The target was acyl carrier protein from Bacteroidales: IFTMEINEFIEKFAEVVEVEDASALNADTKFRDLDEWSSLAGLSVITMFDEDFNVELTVAEFRQAVTVGDLYNMLEK

The starting antibody Fv, numbered sequentially along each chain, was: VH: QVQLQQSRAELARPGASVKMSCKASGYTFTLNLLQWVKQRPGQALEWIGYIYSRKDIIKNNQKFKDKATLTADKSSSTAYMQLSSLTSDDSAVYYCAREKGQLDYWGQGTTLTVSS VL: DIVLTQSPAILSVTPGDSVSLSCRASQSGPSIYHWYQQRSHESPRLLITYADTLASGIPSRFSGNGSGTDFTLNINSVETEDFGMYFCQQIGFQQFTFGGGTKLEIK

Predicted starting complex, target first:
Amino acid sequence: IFTMEINEFIEKFAEVVEVEDASALNADTKFRDLDEWSSLAGLSVITMFDEDFNVELTVAEFRQAVTVGDLYNMLEK
Amino acid sequence: QVQLQQSRAELARPGASVKMSCKASGYTFTLNLLQWVKQRPGQALEWIGYIYSRKDIIKNNQKFKDKATLTADKSSSTAYMQLSSLTSDDSAVYYCAREKGQLDYWGQGTTLTVSS
Amino acid sequence: DIVLTQSPAILSVTPGDSVSLSCRASQSGPSIYHWYQQRSHESPRLLITYADTLASGIPSRFSGNGSGTDFTLNINSVETEDFGMYFCQQIGFQQFTFGGGTKLEIK
Repeated sequence: IFTMEINEFIEKFAEVVEVEDASALNADTKFRDLDEWSSLAGLSVITMFDEDFNVELTVAEFRQAVTVGDLYNMLEK
Repeated sequence: QVQLQQSRAELARPGASVKMSCKASGYTFTLNLLQWVKQRPGQALEWIGYIYSRKDIIKNNQKFKDKATLTADKSSSTAYMQLSSLTSDDSAVYYCAREKGQLDYWGQGTTLTVSS
Repeated sequence: DIVLTQSPAILSVTPGDSVSLSCRASQSGPSIYHWYQQRSHESPRLLITYADTLASGIPSRFSGNGSGTDFTLNINSVETEDFGMYFCQQIGFQQFTFGGGTKLEIK
């Protein structure tokens, strides 16, 4: 798929980070503020971009992202 | 407001075991990794391992696999580390730290002295 | 296993000097790097996240940069409270690795 819908991305993100309640997430969610956030979640997101979307998300680009929506927009970099 | 309160200093003999604790408050203990770090006097920090209580995952640095046993009590929000078969090389300050993307809150450290 | 080599091991300076501390990784790869400060008789504290972002409450005289395997911590105009140990940390799925540290001491 050339462009994934944001709700589909949020579901994938929630699965990768292992968020307990995915329905509370939206594009404005500041993902580092999630109670479940960890360094392992961060590595898993970077890996998801590479393995699931064939997008190389650099650590510098990852640092620039604040919200789940920011990550979604980086699929089109 | 996040605090990690570690147990008091320990004095032990070679060959003994000690168990130290790290009580967490100000956050939901089970949702974040709780890390243990060793520091000998004047030396570098060494990663020992972590507990992720939400998933009952324990990960140890291979160097400490047979030295350190990590456990937790979810109901009291307390992590434990038992060090076995003590030698003088185990004399160090041991820290616990909350990991939430980085080690953002550290306990005050527990000093272990192993002497005959 | 990844090894982080910090240099110099000891850096003797006068307050007001500007300095750079090096952290070099033995392998490249997707990794996240942080810096920690430890003053004498204190617990470590978070200084820099993601190689270049100041942690909350850290003065702007600190900065970080680097990519790949070479990372630098900069302290512009060292203050007396800055003396102590500095550690870089690499985060990977299999291990969390600290560098050997750089001791920043008064000359």

All structures and binding outcomes here were predicted by computer, and none was measured.

The first round made heavy E99D in CDR-H3, and its predicted effect on binding was favorable. The glutamate had lain against the target's S39, hydrogen bonding to its side chain and backbone, and aspartate did the same with a shorter reach. Nearby, heavy L31 gained contact with the target's E36 and heavy Y52 hydrogen bonded to its E18, although several light chain contacts were lost. The shorter acid may have seated the heavy chain better. This became the parent sequence, the baseline for the next comparison.

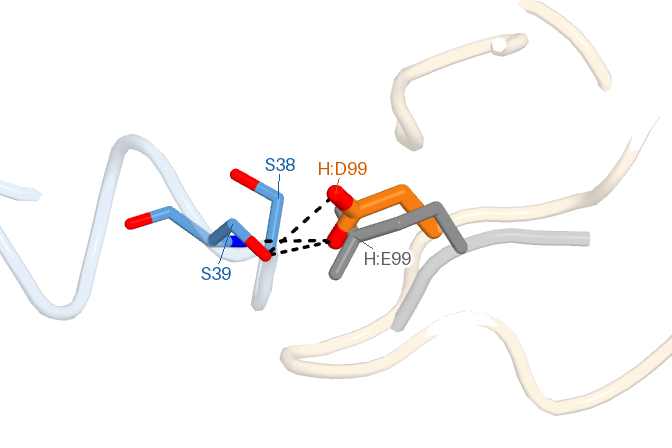
Heavy E99D beside target S38 and S39, with the old side chain in gray, the new one in orange and target residues in blue. Throughout, dashed lines are the polar contacts of just the one model drawn; the text goes by what most predictions agree on, which may be fewer bonds.

With heavy L31I and light G92R together, the binder was predicted to bind far more weakly than the parent sequence. In CDR-H1, isoleucine still touched the target's D35 but lost E36. In CDR-L3, arginine only grazed the target's L43, as glycine had. Hydrogen bonds from heavy N32 and Y52 also disappeared. Either the altered branching or the bulky new charge could have been responsible, and neither was kept.

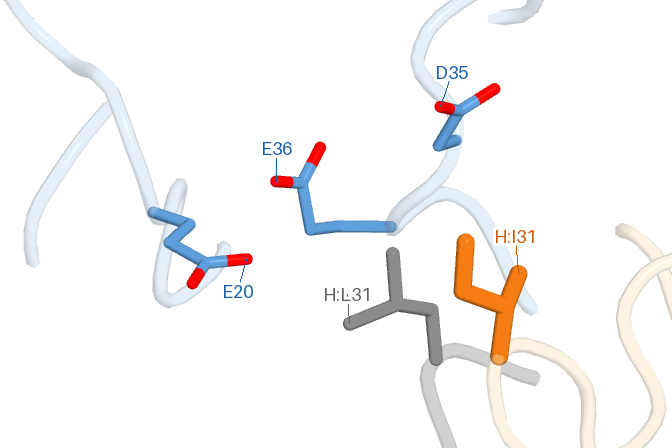
Heavy L31I with target E20, D35 and E36.

The computed effect of heavy L33F, in CDR-H1, was negative. Leucine had rested against the target's S38 and L40, while phenylalanine touched only S38. The hydrogen bonds from heavy N32 to the target's W37 backbone and from heavy Y52 to its E18 were lost too. The rigid ring probably fitted this spot less well, and leucine stayed.

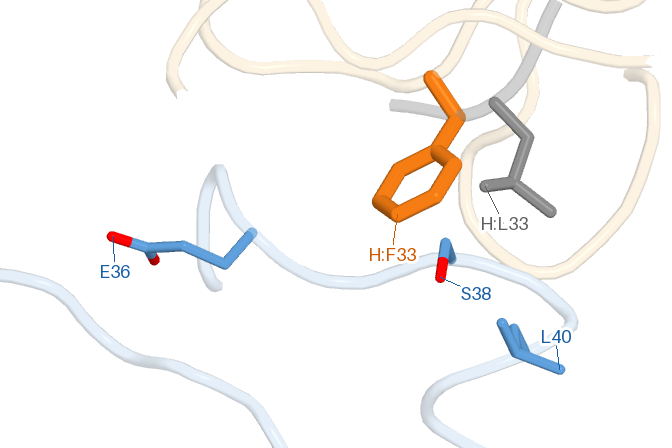
Heavy L33F with target E36, S38 and L40.

Next door, heavy N32L was expected to increase affinity. Asparagine had hydrogen bonded to the backbone of the target's D35 and W37. Leucine gave that up and lay along E36, W37 and S38 instead. Heavy K100 gained a hydrogen bond to the target's W37 backbone, and heavy R54 formed a salt bridge with its E20. A plausible reading is that leucine covered the loop more snugly while a neighbor took over some of the polar work. The substitution joined the parent sequence.

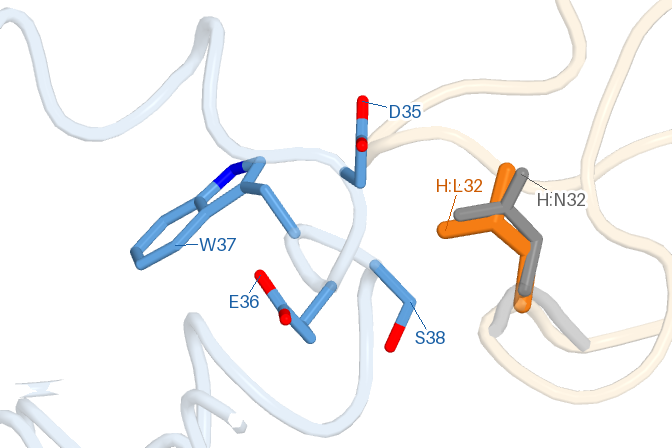
Heavy N32L with target D35, E36, W37 and S38.

For light I91F in CDR-L3, the prediction was unfavorable. Isoleucine had touched the target's L43, and phenylalanine reached both L43 and S39. However, light F93 lost the target's L43 and heavy Y52 lost its L40. The larger ring seemed to win its extra contact at the expense of other aromatic residues, and it was dropped.

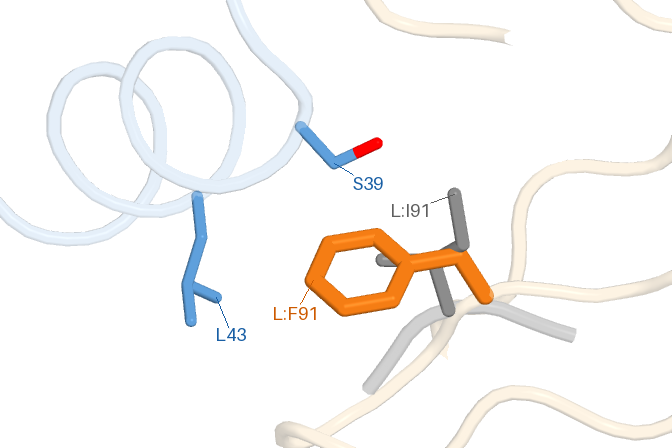
Light I91F with target S39 and L43.

A binder carrying heavy L33V and light I91V was modelled as binding far more weakly than the parent sequence. Both valines kept their predecessors' partners, the target's S38 and L40 on the heavy side and L43 on the light. But heavy L32 came away from the target's W37 and S38, and heavy K100 lost its hydrogen bond to W37. Shortening these side chains may have shifted the surrounding fit, though their effects could not be separated. Both were discarded.

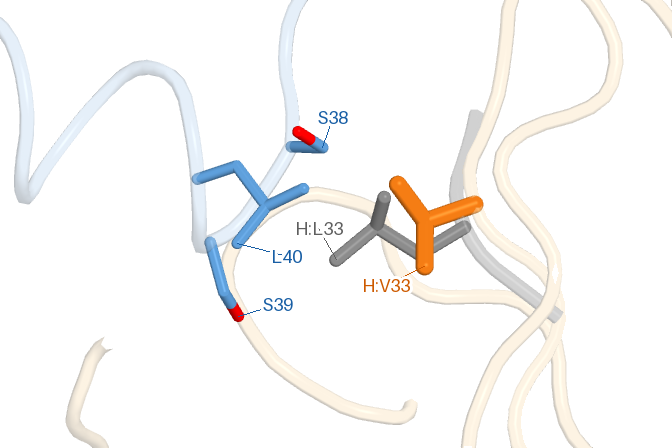
Heavy L33V with target S38, S39 and L40.

The predicted effect of heavy L31V with light F96M was strongly negative. Valine still met the target's D35 and E36, but methionine in CDR-L3 made no lasting contact where phenylalanine had touched the target's S39. Heavy L33 also lost the target's S38. Removing the ring was the more visible change, yet the valine could not be ruled out, and the parent sequence stood.

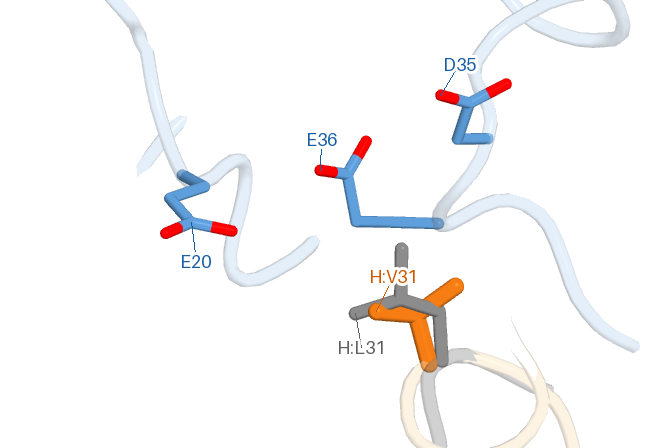
Heavy L31V with target E20, D35 and E36.

With light Y50L in CDR-L2, affinity was expected to stay about where it was. Tyrosine had hydrogen bonded to the target's R32 and rested against R32, F62 and R63. Leucine touched only R63, with a hydrogen bond to it from the binder's backbone. The tyrosine's broad footprint therefore seemed less important than it looked, but with no gain the substitution was not adopted.

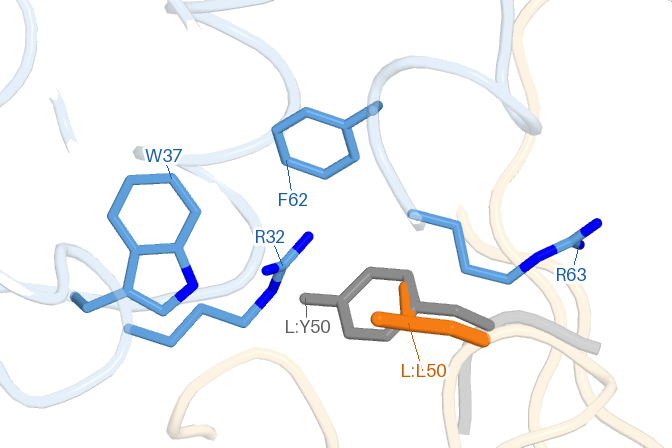
Light Y50L with target R32, W37, F62 and R63.

Heavy D99Q with light S31R came out as very unfavorable for predicted binding. Aspartate had been hydrogen bonded to the target's S39, while the CDR-L1 serine had only brushed its V59. The variant could not be placed reliably on the target, so there were no new contacts to interpret. Losing a charged hydrogen bond acceptor was a reasonable suspect, but so was the large arginine. Neither went forward.

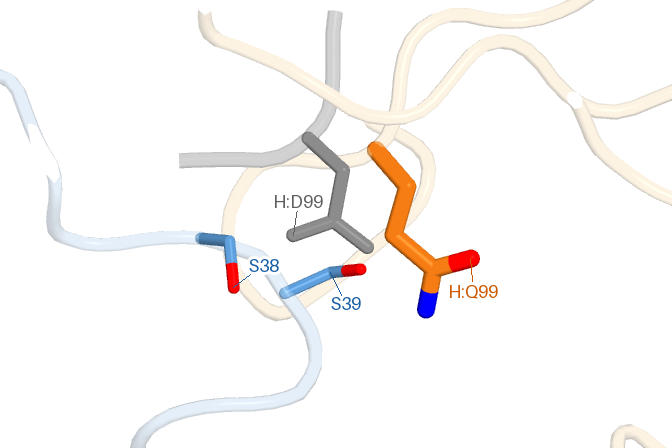
Heavy D99Q with target S38 and S39.

The light A51Y variant was predicted to bind about as strongly as the parent sequence. Alanine in CDR-L2 had made no persistent contact, and tyrosine reached the target's V59. Covering a hydrophobic side chain can help, but this added contact brought no evident benefit, so alanine remained.

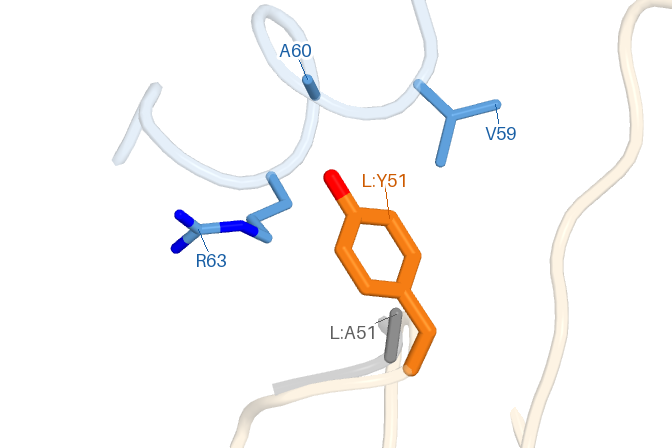
Light A51Y with target V59, A60 and R63.

The computed effect of light P30N with light D52A was positive. Proline in CDR-L1 had only skimmed the target's I46, whereas asparagine hydrogen bonded to the backbone of L57 and V59 and lay against T58. In CDR-L2, alanine kept touching the target's R63 but gave up the aspartate's salt bridge. Light F93 also gained the target's L40, and light Y50 lost its hydrogen bond to R32. An amide suits exposed backbone, and surface salt bridges are often worth little, but the credit could not be divided. Both substitutions entered the parent sequence.

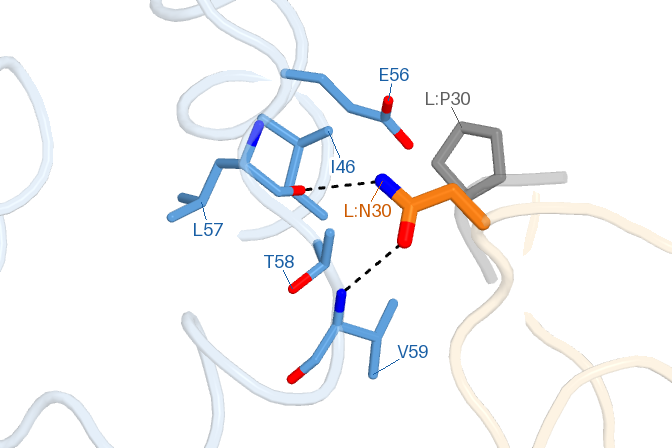
Light P30N with target I46, E56, L57, T58 and V59.

Light I91M together with light F96N was expected to decrease affinity. Methionine touched the target's S39 in place of L43, and asparagine lost the phenylalanine's contact with S39. The backbone of heavy G101 stopped hydrogen bonding to that serine, and light N30 lost the target's L57 and T58. A flexible chain and a small amide perhaps supported this patch less well than the original hydrophobic pair, which was retained.

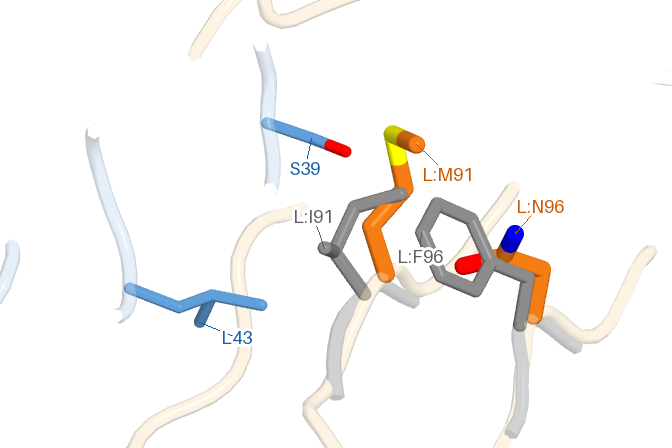
Light I91M and light F96N with target S39 and L43.

Heavy K55G, in CDR-H2, made essentially no difference to predicted binding. Lysine had lain against the target's E18 and formed a salt bridge with it, and glycine did neither. Heavy R54 picked up a salt bridge to the same glutamate, which may have compensated. The parent sequence kept its lysine.

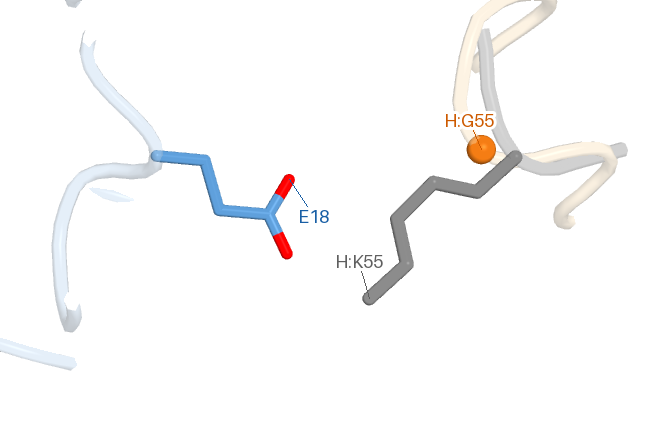
Heavy K55G with target E18.

With heavy L32N and light I91T, the binder was computed to bind far more weakly than the parent sequence. The restored asparagine traded leucine's contacts with the target's W37 and S38 for hydrogen bonds to the D35 and W37 backbone, and heavy K100 lost its own bond to W37. Threonine still touched the target's L43, but offered it a more polar surface. The result agreed with the earlier preference for heavy L32, although threonine may have contributed. Both were rejected.

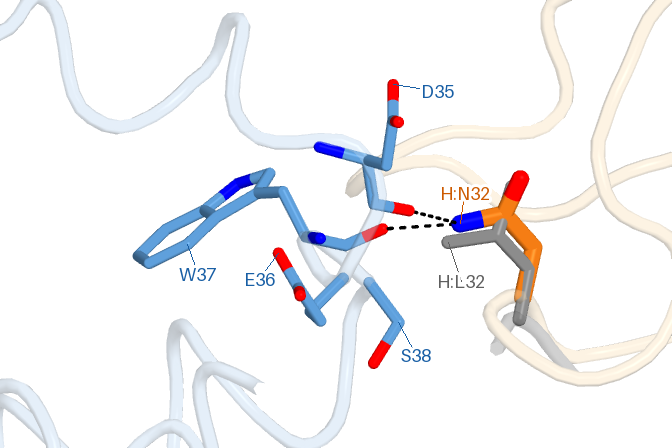
Heavy L32N with target D35, E36, W37 and S38.

The modelled effect of heavy L31I with heavy L33T was negative. Isoleucine kept the target's D35 and E36, and threonine kept its L40. Between them, however, heavy L32 lost the target's W37, while the heavy R54 salt bridge to E20 and the light F93 contact with L40 also went. Both new residues branch close to the backbone, which may have altered how CDR-H1 lay. The leucines stayed.

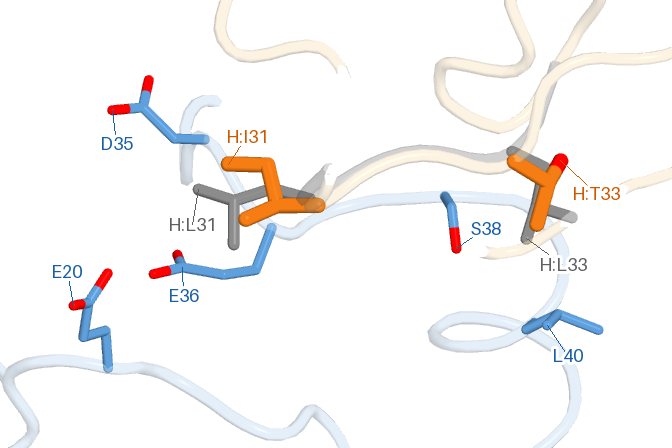
Heavy L31I and heavy L33T with target E20, D35, E36, S38 and L40.

After light S31G, affinity was expected to hold roughly steady. Glycine, like serine, made only glancing contact with the target's V59. Light I32 gained the target's F62, while light N30 lost T58 and its hydrogen bond to V59. CDR-L1 apparently tolerated some rearrangement, and the parent sequence was left alone.

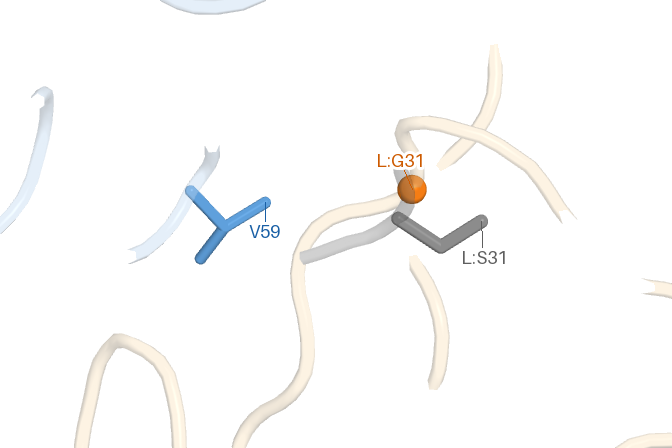
Light S31G with target V59.

For light N30L, the predicted effect on binding was about nil. Leucine lost the asparagine's hydrogen bonds to the target's L57 and V59 backbone, along with the T58 contact, and merely grazed I46. That argued against those bonds explaining the earlier gain from light P30N and D52A. Removing the proline or the aspartate may have mattered more, but neither was tested alone. Asparagine was kept.

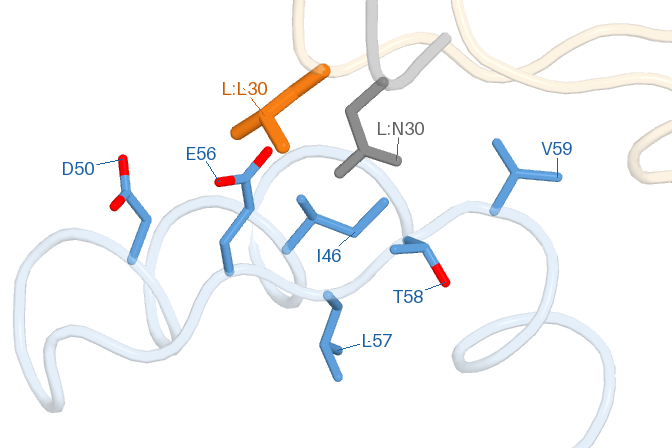
Light N30L with target I46, D50, E56, L57, T58 and V59.

The heavy L33I variant was predicted to bind more weakly than the parent sequence. Isoleucine held the leucine's contact with the target's L40 and added S38, but heavy L31 lost the target's E36 and heavy L32 lost W37 and S38. Since the two side chains are isomers, shape was the likely issue, with the shifted branch disturbing the neighbors. It was not adopted.

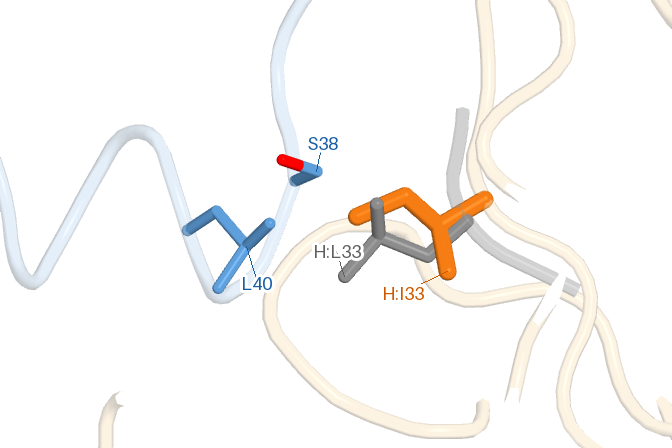
Heavy L33I with target S38 and L40.

The best design overall carried heavy N32L and E99D with light P30N and D52A. It was predicted to bind far better than the starting antibody, with a confidently modelled interface. Its sequence was: VH: QVQLQQSRAELARPGASVKMSCKASGYTFTLLLLQWVKQRPGQALEWIGYIYSRKDIIKNNQKFKDKATLTADKSSSTAYMQLSSLTSDDSAVYYCARDKGQLDYWGQGTTLTVSS VL: DIVLTQSPAILSVTPGDSVSLSCRASQSGNSIYHWYQQRSHESPRLLITYAATLASGIPSRFSGNGSGTDFTLNINSVETEDFGMYFCQQIGFQQFTFGGGTKLEIK

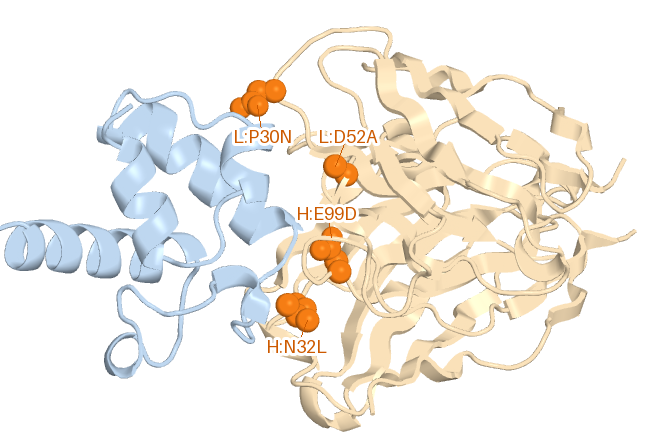
The final complex, with the target in pale blue, the binder in pale orange and side chains that differ from the start as orange spheres.

Taken together, the predictions favored a close fit around the target's D35 to L43 stretch. Heavy 99 did best as a short acid hydrogen bonding to the target's S39, with heavy K100 bonding to the backbone of its R32, L34 and W37. Leucine was preferred to asparagine at heavy 32, against the target's W37 and S38, and to phenylalanine or isoleucine at heavy 33, against its L40. Heavy L31 and the hydrophobic light I91, F93 and F96 completed this patch, although the evidence for heavy L31 and light F96 came only from paired substitutions and light F93 was never varied.

The edges looked more forgiving. Heavy Y52, R54 and K55 met the target's acidic E18 and E20, but the lysine was dispensable. Light N30 and A52 were favored as a pair, and individual changes at light 30, 31, 50 and 51 made little difference. The predictions argued against bulky rings at heavy 33 or light 91, and more tentatively against smaller or differently branched residues in the central patch and new arginines at light 31 or 92. Above all, they did not favor gaining a contact at one position when it cost the neighbors theirs.